User: The target is ribosome hibernation promoting factor from Eubacteriales.

Target sequence: MKYKYMGRNMDVTQGMKNVAEKKLERLEKFFTPDTTVMVTFRTEGRNYIVEVTIPVKGAAIRAEVSTDDAYKGLDEVMDKLERQIVRYRKKLIDKAKQDKTLSSDYFAAVAGEEPDEKLAIQRVKKIAMKPMDPEEACLQMELLGHNFFMFKNAETGAVNVVYKRNEAGTYGLIEADE

Starting minibinder: DDDDDIVKRELVQSFYETDDGNDMYIRTRRRYYKDGRKLLTVFFSMTNNGKTEWQRLYIYYDKDGNSEVYGEFSSN

A model of the two together, with the target as the first chain:
Amino acid sequence: MKYKYMGRNMDVTQGMKNVAEKKLERLEKFFTPDTTVMVTFRTEGRNYIVEVTIPVKGAAIRAEVSTDDAYKGLDEVMDKLERQIVRYRKKLIDKAKQDKTLSSDYFAAVAGEEPDEKLAIQRVKKIAMKPMDPEEACLQMELLGHNFFMFKNAETGAVNVVYKRNEAGTYGLIEADE
Amino acid sequence: DDDDDIVKRELVQSFYETDDGNDMYIRTRRRYYKDGRKLLTVFFSMTNNGKTEWQRLYIYYDKDGNSEVYGEFSSN
């Protein structure tokens, strides 16, 4: 893996780089040797923010942790990345064999600006949702006429997404968070 | 202990294309408060043929671990 570092409002020390690379080594088996890992360290007030982005062909994963200790933040961001990589391992491997490569800027373009708190003041659009199982979620998806439906899984407690596949009557399931 | 002081924040973003040609994007934010409350927000979007639909969940955890779930959807 190739590492790129950026510091904002702080220097990135060789100690930070050494720790980051040592922790990232265990992820190398999921990626090609020429995969670029982007590591950003910054401060906001008294907090350290550690961000790691791994862009690959047809996929990208980014995690960020804000905490009062940069090394603690680095360890925690690594745990988040590892969980995400393991969750999507098969899809990441298949995408790495494709010709297309996504840049780190893709997250900015796709995510857009996160709606600020003022956009969320329309409380009448925030509907209370009880946890449900995936079969019930598929029914909700069909009733709403949507191609996907995100819900809290009553069986696992995790956030899942069900979605329609091209083959009629088949559905996909993604674990979006635990 | 009623303050909305955030002591830790986490962000995870994932993007991938499905075998069916859809682009999927997931963004998860966790906010941990000094008094033990947590807020989990999950944003999911799917883009097919240039058209994007999205959904967001908000999961509010009290200090005892009880949760309330709210949803927000894109509209046509």

Advisor: All structures and outcomes discussed here are computed predictions, plausible but not verified by measurement.

User: What do L11I and Q13D, in the binder's first strand, do?

Advisor: Predicted binding is essentially unchanged, so the starting design remains the current lead. Both positions keep their backbone hydrogen bonds, to target E64 and R62 respectively. D13 adds a salt bridge with R62, but the pair brings no net gain.

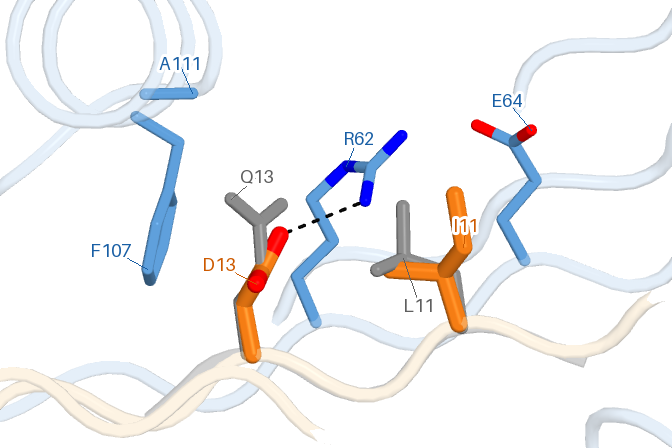
L11I and Q13D near target R62, E64 and F107, with old side chains gray, new ones orange and target residues blue. The close-ups each come from a single predicted structure, whose polar contacts are dashed; the description keeps to bonds found in a majority of the models.

User: What about E10R in strand 1 with R31F in strand 2?

Advisor: Predicted affinity decreases sharply. Binder E10 forms a salt bridge with target K80, whereas R10 pairs with target E51 and sits near the positive R62. The binder shifts, losing backbone bonds to target E64 and S66. Position 31 has no stable contact either way, making the charge reversal the likelier cause.

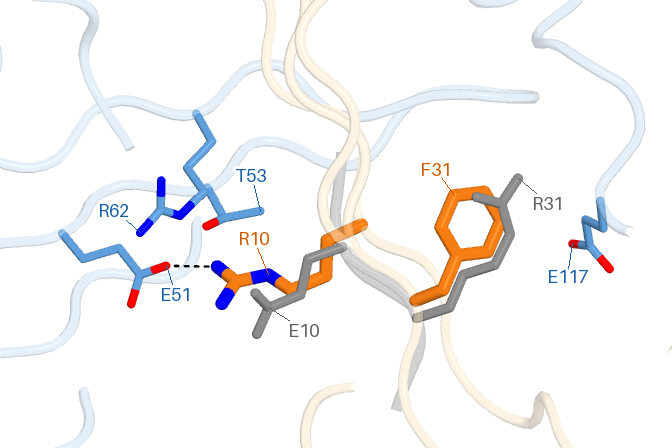
E10R and R31F with target E51, R62 and E117.

User: How do Q13E and F15Y fare in strand 1?

Advisor: They are predicted to be neutral and are not kept. Binder E13 gains a salt bridge with target R62, as aspartate does. Y15 retains the backbone bond to target A60 and the contact with Y106, trading L102 for G58, A59 and V110. Either ring seems to fit here.

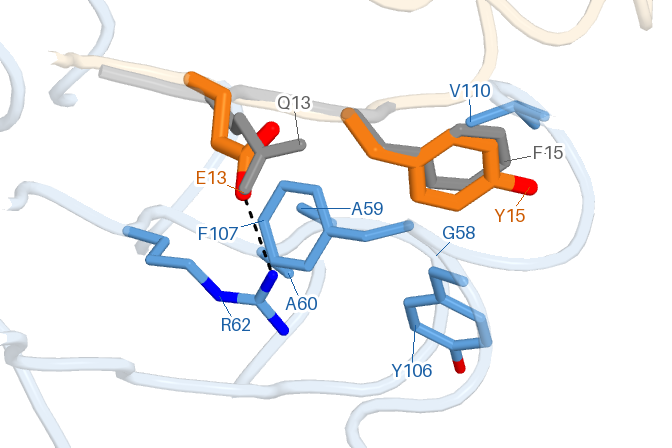
Q13E and F15Y beside target A60, R62, Y106 and V110.

User: And R29M in strand 2 with F44H in strand 3?

Advisor: This variant ranks lower. Binder H44 touches target F148, M150 and V161 just as phenylalanine does, but its polar ring probably suits that hydrophobic patch less well. Neither residue at binder position 29 makes a lasting contact.

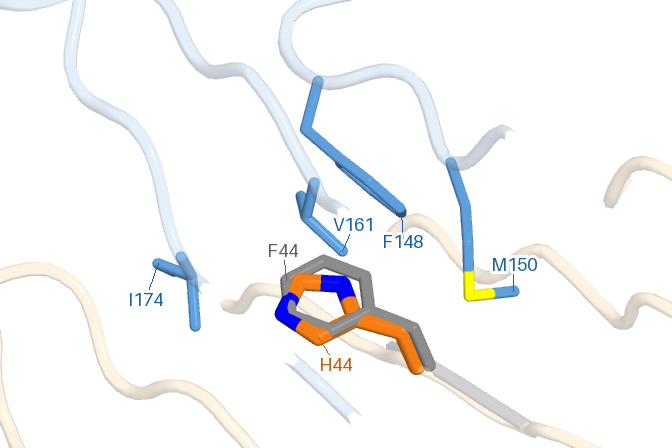
F44H against target F148, M150 and V161.

User: What happens with Q13D and its neighbour S14I?

Advisor: Predicted binding is improved, and this variant becomes the current lead. Binder S14 only grazes the target, while I14 rests against target I61 and Y88. D13 again pairs with target R62. Since the earlier variant containing Q13D is neutral, the gain plausibly comes from isoleucine, which is hydrophobic and favors strands, though it is not tested alone.

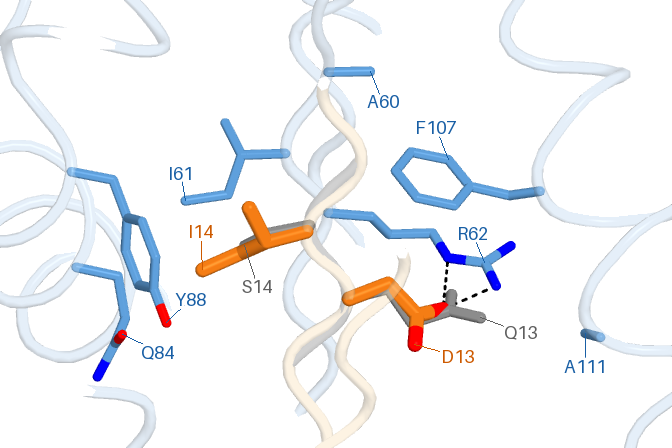
Q13D and S14I with target I61, R62 and Y88.

User: On that background, what do I26Y in strand 2 and Q55I in strand 4 do?

Advisor: They are predicted to be strongly deleterious. Binder I26 touches target Y88, but the larger tyrosine reaches V159, V161 and A176 instead. I55 stays against target F148 and M150, yet cannot make glutamine's hydrogen bond to the M150 backbone. The binder moves, and its D13 loses the backbone bond to target R62. Either substitution could be responsible.

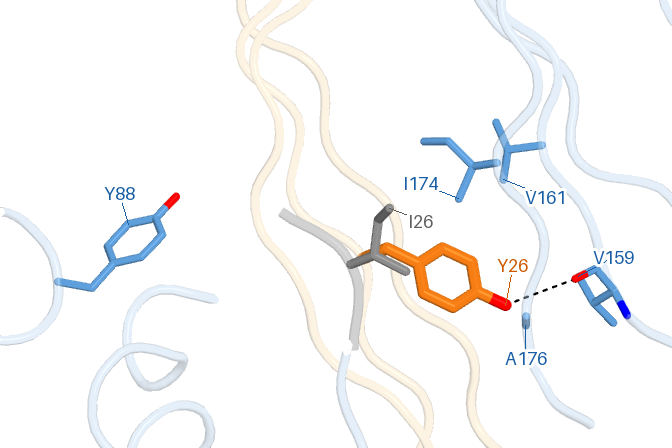
I26Y among target Y88, V159, V161 and A176.

User: How about I14L with L39F in strand 3?

Advisor: Predicted binding is reduced. Binder L14 contacts target A60 in place of I61 and Y88, F39 loses leucine's contact with target L119, and the binder repositions. Shape may matter as well as hydrophobicity at position 14, although the two effects cannot be separated.

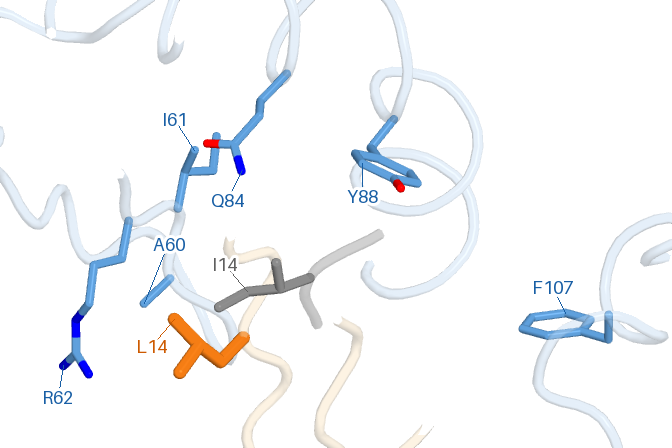
I14L near target A60, I61 and Y88.

User: What comes of F15Y with L57K in strand 4?

Advisor: The variant ranks far lower, and no reliable binding arrangement is predicted. In the current lead, L57 lies against target M129, M150 and F151, where burying a charge should be costly. F15Y is tolerated in an earlier variant, so suspicion falls on the lysine.

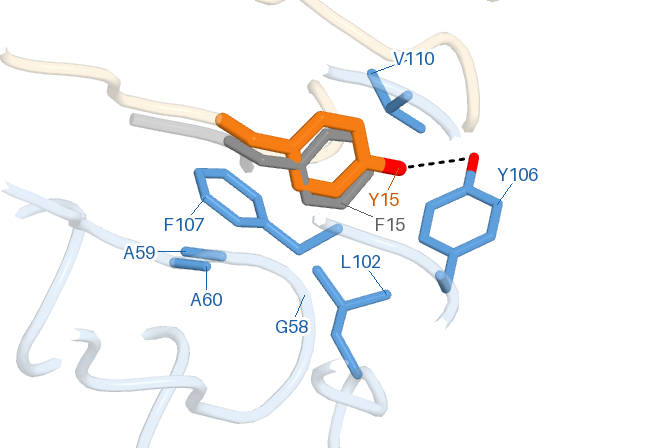
F15Y with target L102, Y106 and F107.

User: And F43H with R56D, in strands 3 and 4?

Advisor: Predicted affinity decreases. Binder F43 and R56 both engage target E114 and P115 in an acidic loop, with R56 forming a salt bridge to E114. Neither replacement keeps those contacts, and aspartate is probably repelled. The strand pairing also slips, with binder D13 now bonding to target G58 and A60.

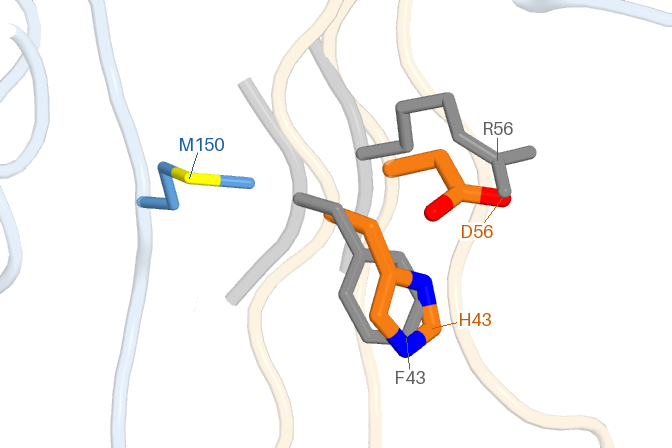
F43H and R56D with target M150.

User: What about Y25Q in strand 2 together with F44M?

Advisor: The pair is predicted to be deleterious. Binder Y25 covers target F107 and V110, while glutamine merely brushes A111. M44 still meets target F148, M150 and V161 but loses I174. Removing either aromatic ring could weaken the hydrophobic packing.

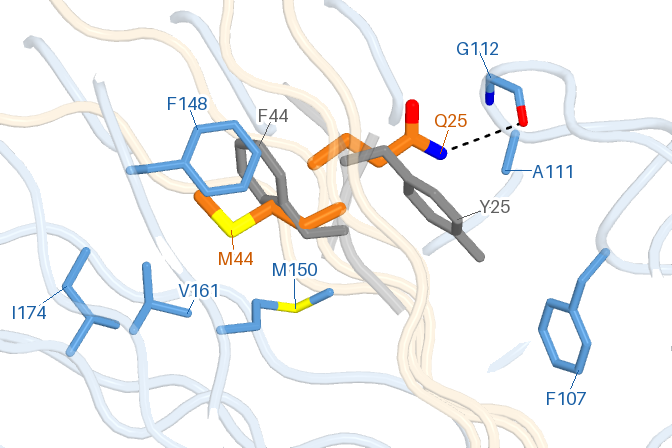
Y25Q and F44M near target F107, F148, M150 and I174.

User: How do Y16L and R27W, in strands 1 and 2, compare?

Advisor: They rank lower than the current lead. Binder L16 keeps target Y88 but exchanges A59 and K91 for Q84. W27 lies against target E113 and E114, giving up arginine's salt bridge to E114. The cost may come from the missing ring, the missing charge or both.

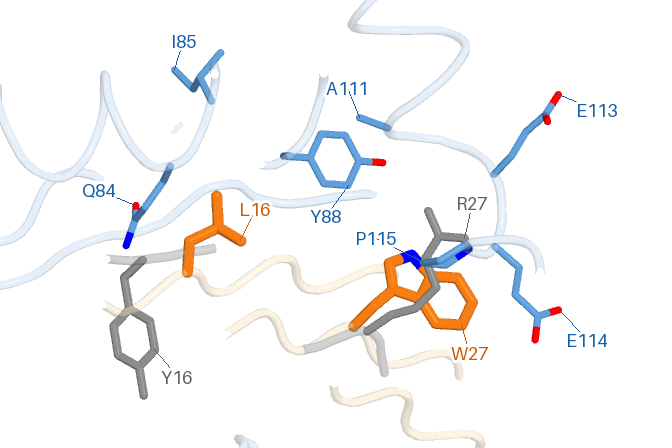
Y16L and R27W with target Q84, Y88, E113 and E114.

User: What is the effect of E10L and Y25M?

Advisor: Predicted binding is about the same, and the current lead stays. Binder L10 swaps the salt bridge with target K80 for contact with V65, while M25 keeps target V110 but not F107. Neither that bridge nor the ring at 25 appears essential when a hydrophobic side chain takes over.

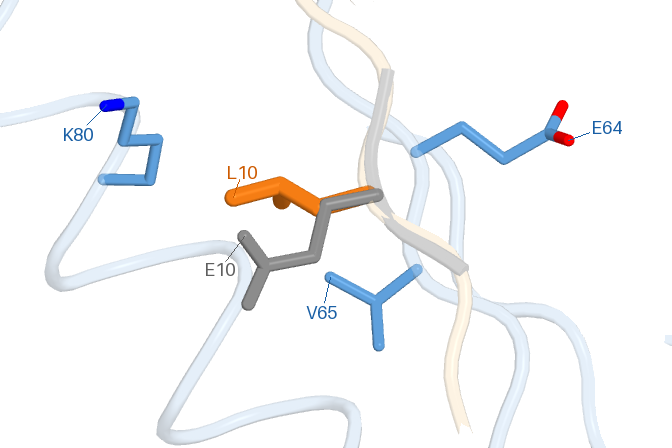
E10L beside target E64, V65 and K80.

User: And D13E with I14S?

Advisor: Predicted affinity decreases. Binder E13 makes the same contacts as aspartate. S14 hydrogen-bonds to target Q84 but leaves I61 and Y88, which supports the inference that isoleucine's packing matters more than the choice of acid at 13.

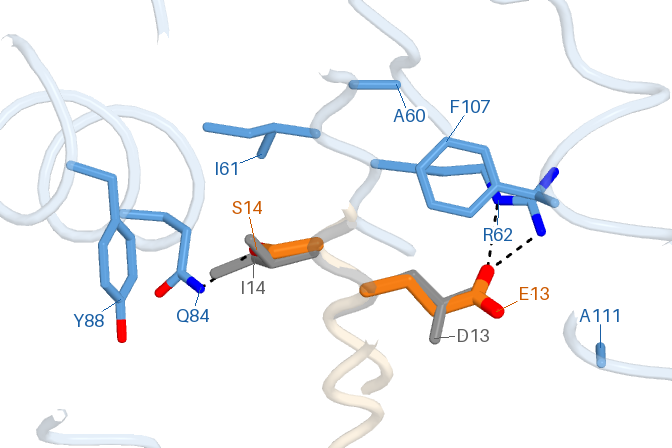
D13E and I14S near target I61, R62, Q84 and Y88.

User: What about I26A with S67K in strand 5?

Advisor: This variant ranks lower. Binder A26 no longer reaches target Y88, and K67 puts a positive charge near target K152. Lost packing and repulsion are both plausible causes.

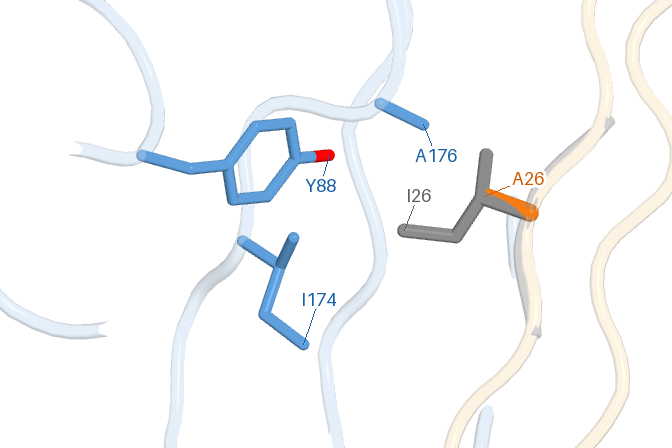
I26A with target Y88, I174 and A176.

User: What do Y16F and S45K, in strands 1 and 3, do?

Advisor: They are predicted to be beneficial, and the variant becomes the current lead. Binder F16 keeps target Y88 and K91 and touches I174 instead of A59. K45 hydrogen-bonds to the backbone of target V110, where serine has no stable contact. The less polar ring and lysine's longer reach may each contribute.

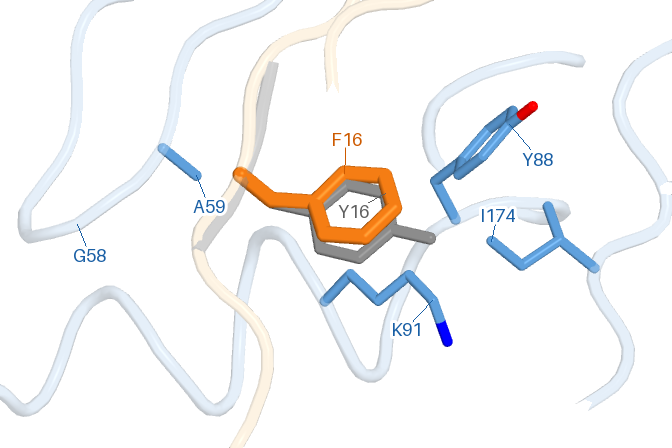
Y16F among target A59, Y88, K91 and I174.

User: Which design is best overall, and what does this target want from a binder?

Advisor: The best carries Q13D, S14I, Y16F and S45K. It ranks far higher than the start and has a confidently predicted interface.

Final sequence: DDDDDIVKRELVDIFFETDDGNDMYIRTRRRYYKDGRKLLTVFFKMTNNGKTEWQRLYIYYDKDGNSEVYGEFSSN

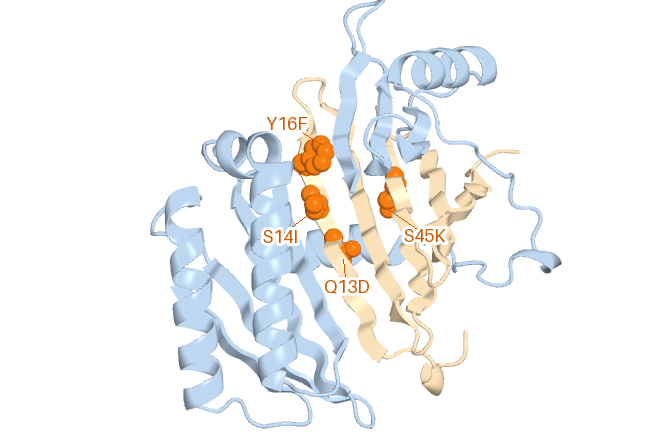
The final complex, with the target pale blue, the binder pale orange and side chains that differ from the start as orange spheres.

The predictions favor a binder that pairs its backbone with the target along two edges: strand 1 with target G58 to S66, and strand 5 with target I127 and M129. Because the substitutions come in pairs, individual side-chain preferences are inferred.

Around target Y88, the favored binder residues are isoleucine at 14 and 26 and phenylalanine at 16. The hydrophobic surface around target M150 suits binder F44 and L57, with Q55 supplying a hydrogen bond. The target helix bearing Y106 and V110 suits an aromatic at binder position 15, tyrosine or methionine at 25, and lysine at 45. The acidic loop around target E114 is matched by binder R27 and R56, with F43 packing alongside. An acid at binder position 13 pairs with target R62, but shows no clear benefit of its own.

The predictions argue against arginine at binder position 10, polar or charged residues at 44 and 57, an acid at 56, lysine at 67, and large changes of size at 26.